Mutating a minibinder against a phage tail assembly chaperone

The target is a phage tail assembly chaperone from Paraburkholderia.

Target sequence: MNDRLPATQREKLFVVQPKETVVETDSFGAVTLRAMNVRRFRELSQKLNEERPEDFGYDILCEMARGPNGERFTASAIAGLPAHVLPDLRKLVDAAVLLCGHKPADAKKD

Starting binder sequence: LSREKKNLTEEELRELLKPYRRAFKRYLMEKRGIDEDEANLITIRSFNHADFSPDMSGEEILREILKTYPIGEKDQEELVELIEEERRR

All structures and binding effects here are computed predictions, not measurements.

The R14Y/H49N variant is predicted to lose affinity relative to the starting design, which remains the current lead. Binder R14 lay against the like-charged target R52, and binder H49 hydrogen-bonded to target D94. The variant cannot be placed reliably, leaving the cause open.

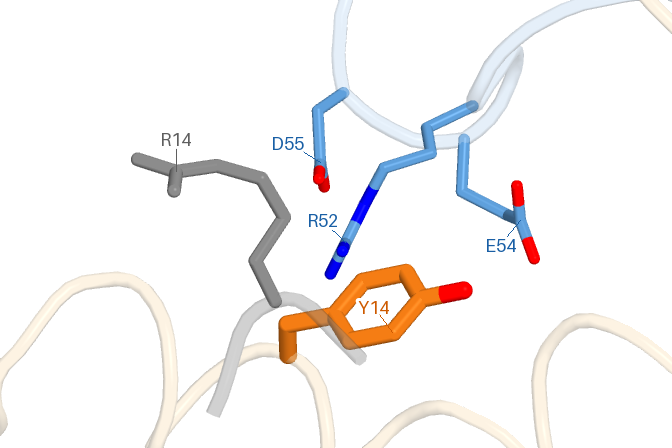
R14Y near target R52, E54 and D55, with the old side chain gray, the new one orange and target residues blue. These views use one predicted model apiece and draw its polar contacts as dashes; the description keeps to bonds found in a majority of the models.

Under R14Y/Y69V, predicted affinity moves downward. Binder Y14 gains a hydrogen bond to the backbone of target E51, but V69 loses the tyrosine's contact with target A107, and binder E38 and F47 lose contacts too. These losses may outweigh the new bond.

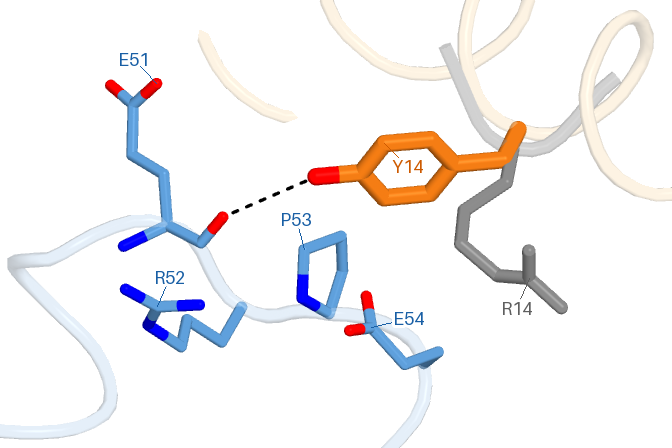
R14Y beside target E51, R52 and P53.

D37R/R45Y on the binder sends predicted binding far below the current lead. Both sites, on helix 2, formed salt bridges: D37 with target R42, and R45 with target D94. No reliable pose emerges, but reversing one charge and removing the other plausibly spoils both pairings.

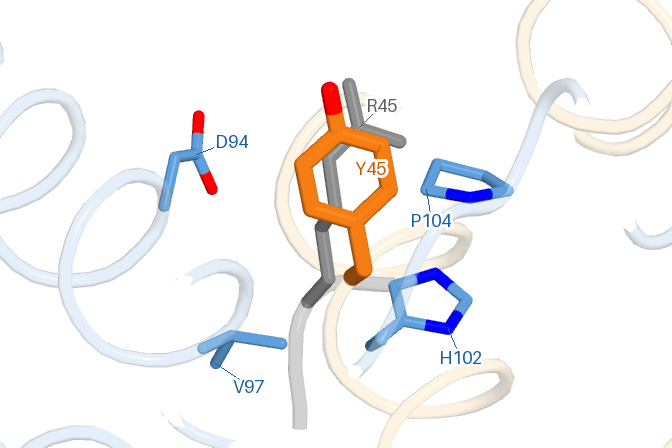
R45Y near target D94, V97 and H102.

The L41Y/N48Y variant is expected to lose a great deal of affinity. Binder L41 nestled among target F41, V97, C100 and H102, while N48 rested on target V93. The new pose is uncertain; either aromatic ring may be too bulky.

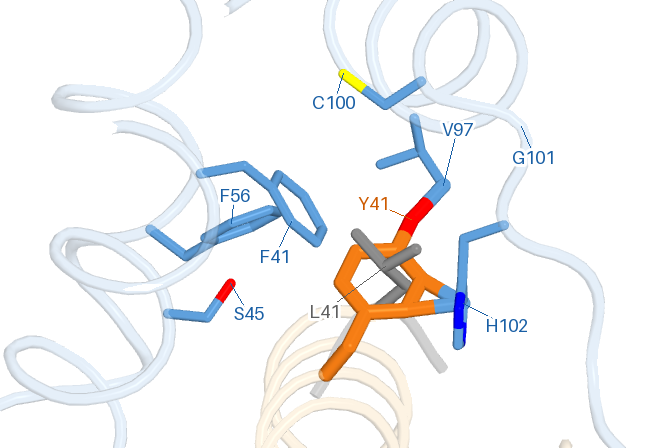
L41Y among target F41, V97, C100 and H102.

Under R45S/N48S, modelled affinity falls steeply, again without a trustworthy pose. Serine cannot replace the salt bridge from binder R45 to target D94, though this step cannot separate that loss from the change beside target V93.

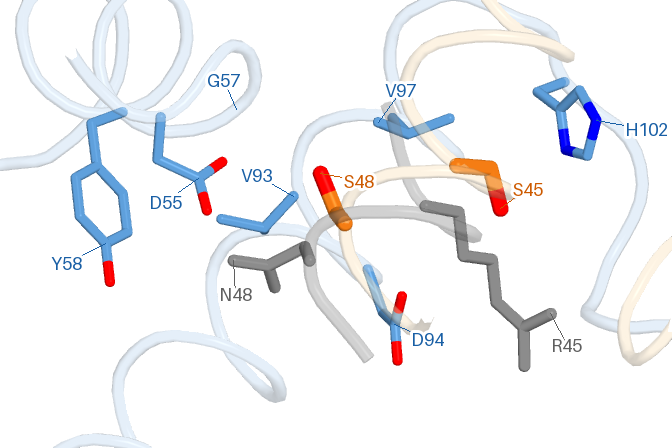
R45S and N48S near target G57, V93, D94 and V97.

T43L/H49L on the binder brings predicted binding down. Position 43 has no steady contact before or after. Leucine at 49 cannot make histidine's side-chain hydrogen bond to target D94, and it meets target D55 in a shifted pose, suggesting that histidine helps position helix 2.

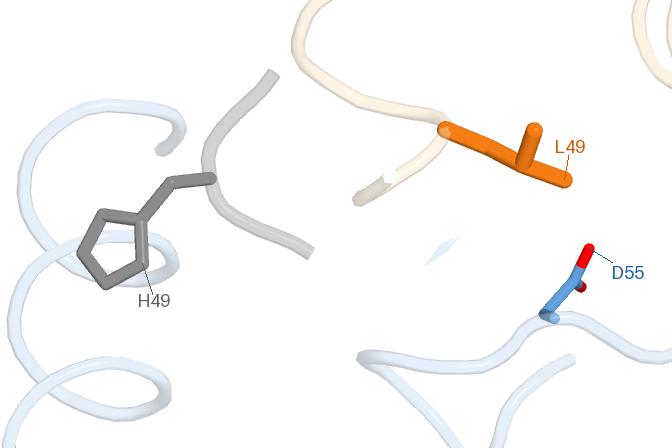
H49L near target D55, with the old binder laid onto the new pose.

The D35S/E38Q variant is predicted to gain affinity and becomes the current lead. Binder loop position 35 makes no lasting contact either way. On helix 2, E38 hydrogen-bonded to target H102; Q38 still leans on that histidine and bonds to the backbone of target G101 and K103. An amide can both donate and accept hydrogen bonds, which may suit this target loop, but neither mutation is tested alone here.

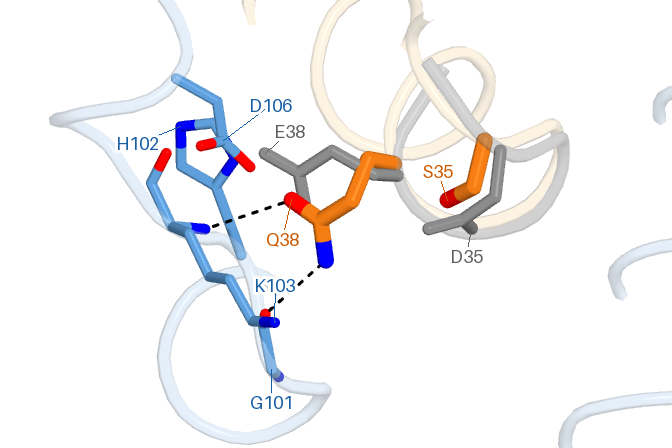
D35S and E38Q near target G101, H102 and K103.

Under L41R, predicted affinity drops sharply, and no dependable pose remains. This single mutation isolates the binder's leucine: its largely nonpolar pocket, lined by target F41, V97 and C100, probably cannot accommodate a long, charged side chain.

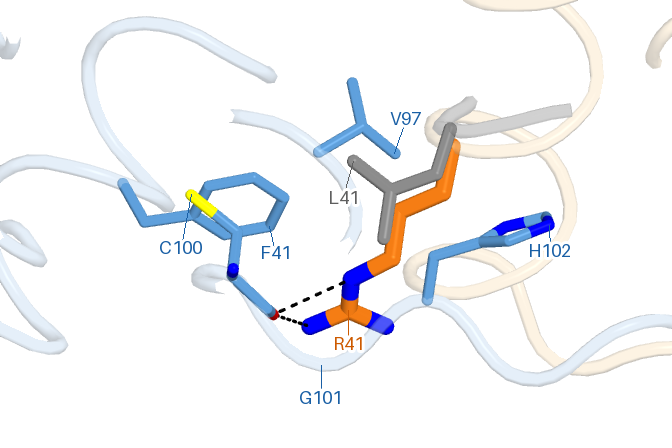
L41R among target F41, V97, C100 and H102.

P19V/R21A on the binder moves predicted binding up, and both mutations are carried forward. Position 19 stays out of contact, while 21 trades arginine's packing on target F56 for alanine's on target P53. Binder L17, K18 and R22 gain contacts with target E54, E51 and N49, respectively, although binder K25 loses its hydrogen bond to N49. Removing a helix-straining proline, a long side chain or both may let helix 1 settle closer.

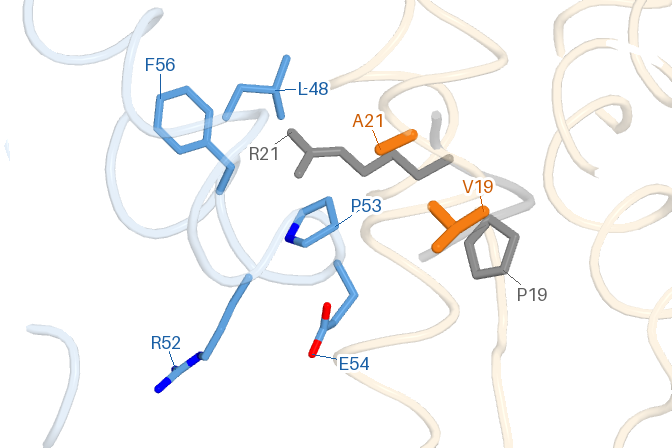
P19V and R21A near target P53, E54 and F56.

The T43L/H49W variant is expected to roughly match the current lead's affinity and is not kept. Binder position 43 gives up target L48 and only grazes target N49. Binder W49 retains a hydrogen bond to target D94 and also lies against target R90. Unlike leucine, tryptophan has a ring NH, which may explain why it is tolerated.

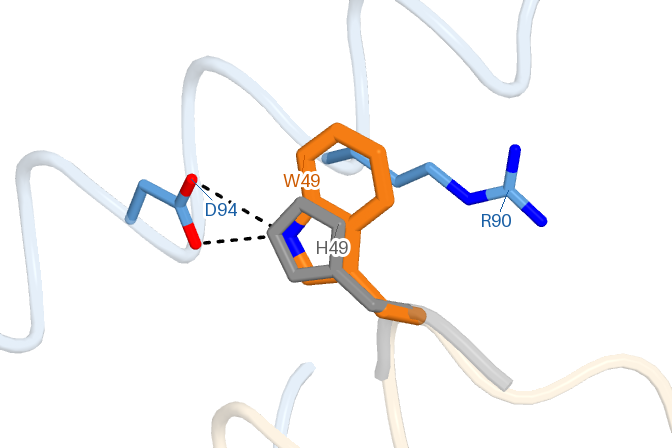
H49W beside target R90 and D94.

Under E59D, computed affinity hardly moves, and the current lead stands. This binder position on helix 3 keeps its charge, and neither side chain steadily touches the target.

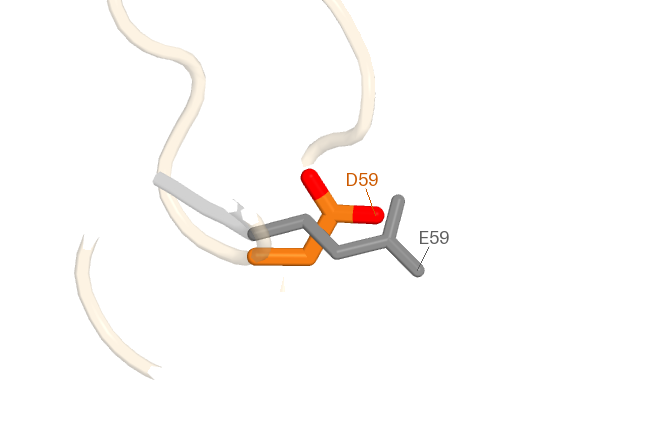
E59D, with no target residue close enough to draw.

Q38E on the binder leaves predicted binding about flat, so Q38 stays. Glutamate loses the bond to target G101 but bonds to target H102 and the K103 backbone. This reversal cautions against crediting glutamine alone for the D35S/E38Q gain.

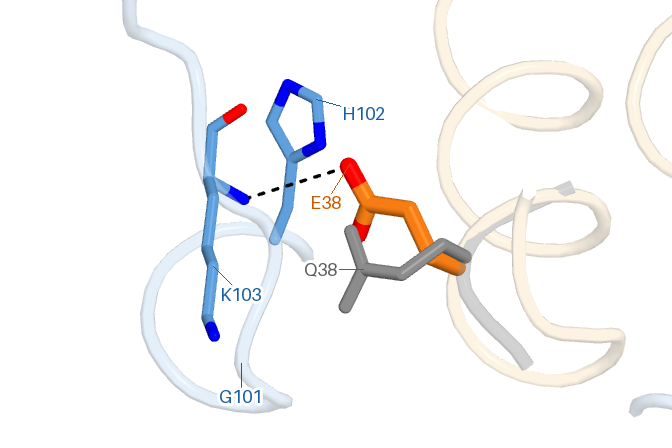
Q38E beside target G101, H102 and K103.

The I34V/D75N variant is predicted to keep about the same affinity and is set aside. Binder loop position 34 stays out of contact. On helix 4, N75 adds a hydrogen bond to target D110, but a bond to a possibly mobile chain end may be worth little.

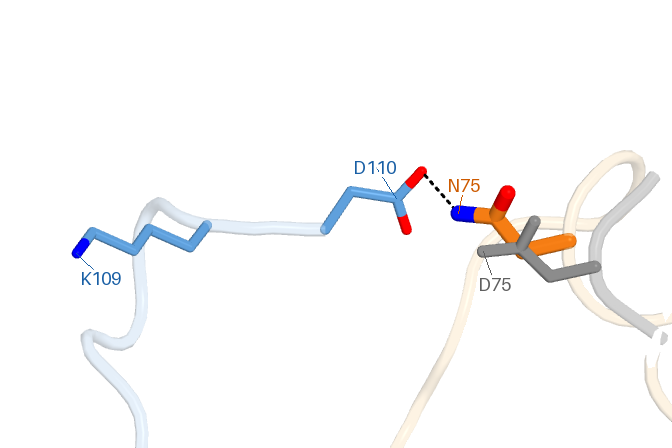
D75N near target K109 and D110.

Under I44V, modelled affinity is essentially unchanged, and I44 is retained. The binder's valine preserves packing against target L48 and F56 and also meets I60, so either branched, nonpolar side chain seems to suit this patch.

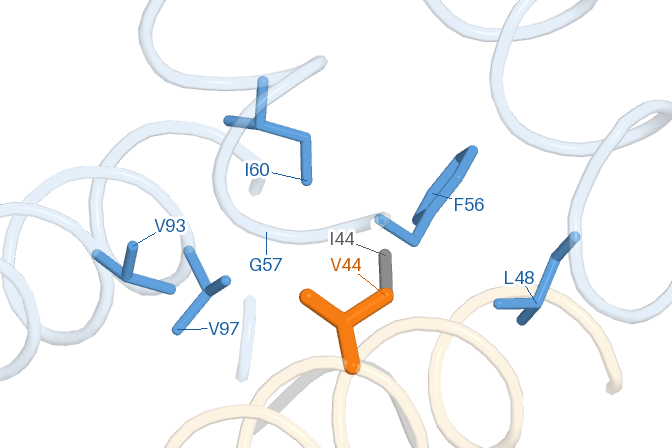
I44V among target L48, F56 and I60.

N48S on the binder raises predicted binding and joins the current lead. Serine keeps the backbone hydrogen bond to target R90 and the packing on target V93, while binder H49 gains its own backbone bond to R90. The smaller residue may let the helix end sit closer. This points to R45S as the likelier problem in R45S/N48S, although the surrounding sequence has since changed.

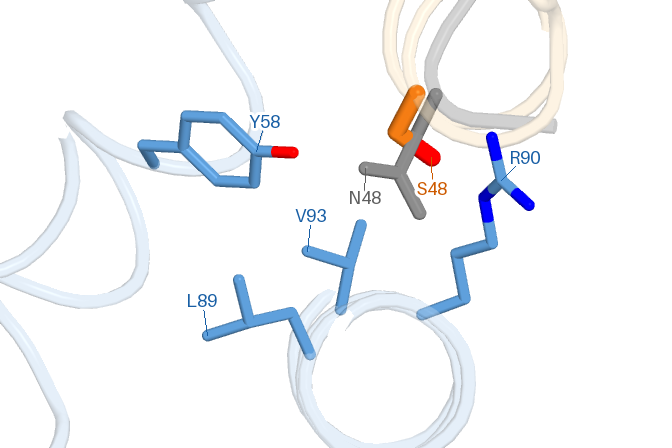
N48S near target Y58, R90 and V93.

The A21W variant is expected to lose affinity. Where alanine touched only target P53, tryptophan also reaches L48 and F56. However, binder K18 and Q38 each lose a hydrogen bond and T43 loses its packing, even as K25 regains a bond. The large ring may win contacts by displacing others.

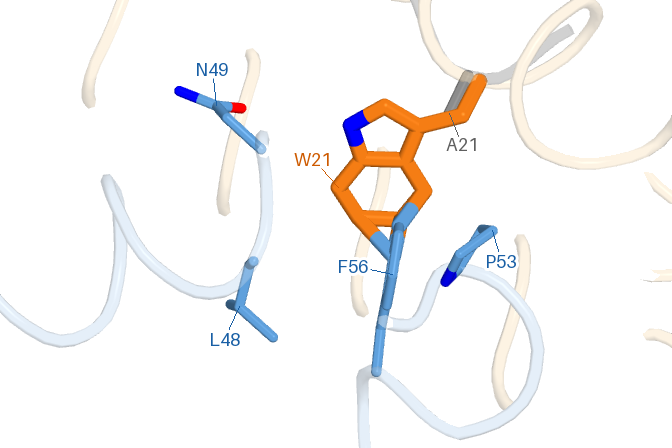
A21W against target L48, P53 and F56.

Under K18R/H49S, predicted affinity moves far downward. Binder R18 keeps lysine's packing, with its hydrogen bond moving from the backbone of target E50 to that of E51. Binder S49 loses target D94 and scarcely reaches target R90, and binder S48 loses its bond to R90. The contacts implicate H49S without isolating it.

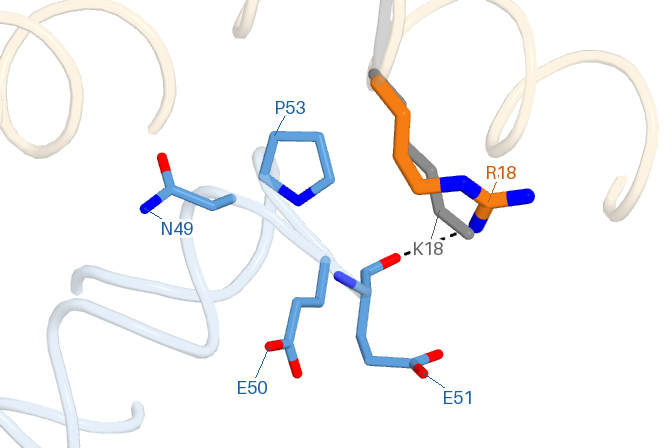
K18R beside target E50, E51 and P53.

K18N/L41W on the binder puts predicted binding far below the current lead. Binder N18 keeps target P53 but loses E50 and E51. Binder W41 retains leucine's partners and adds target I60, yet binder L17 and Q38 lose contacts. Shorter reach at 18, crowding at 41 or both could be responsible.

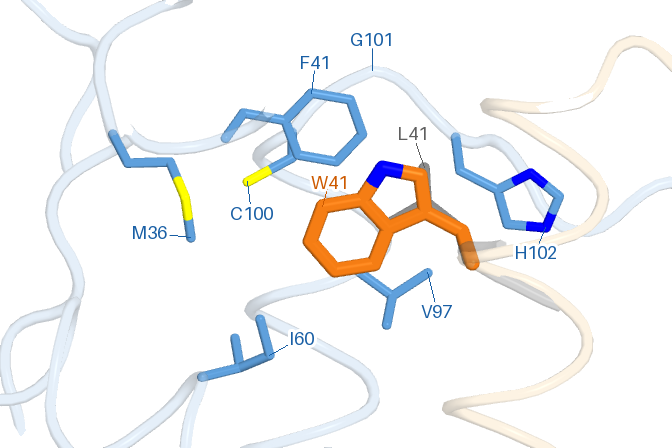
L41W among target F41, I60, V97 and H102.

The best design carries P19V/R21A/D35S/E38Q/N48S and is predicted to bind far better than the start, with a confidently modelled interface.

Final binder sequence: LSREKKNLTEEELRELLKVYARAFKRYLMEKRGISEDQANLITIRSFSHADFSPDMSGEEILREILKTYPIGEKDQEELVELIEEERRR

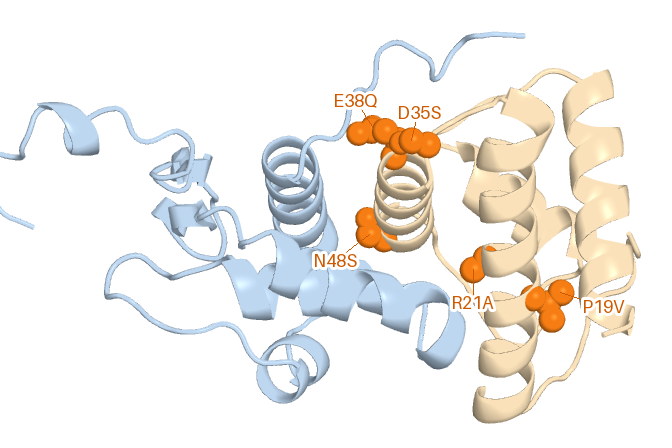
The final complex, with the target pale blue, the binder pale orange and side chains that differ from the start as orange spheres.

The predictions favor an interface carried by binder helix 2. Its center wants moderately sized nonpolar residues: leucine at 41 against target F41, V97 and C100, and isoleucine or valine at 44 against target L48 and F56. Around them, the favored designs keep binder D37 and R45 paired with target R42 and D94, glutamine or glutamate at 38, a small serine at 48, and a hydrogen-bonding ring, histidine or tryptophan, at 49. On helix 1, they combine V19 and a small A21 with K18 reaching target E50 and E51.

The predictions argue against arginine at binder position 41 and tryptophan at 21. Less directly, through paired mutations, they also discourage aromatic rings at 41, breaking the salt bridges at 37 and 45, and removing the ring at 49.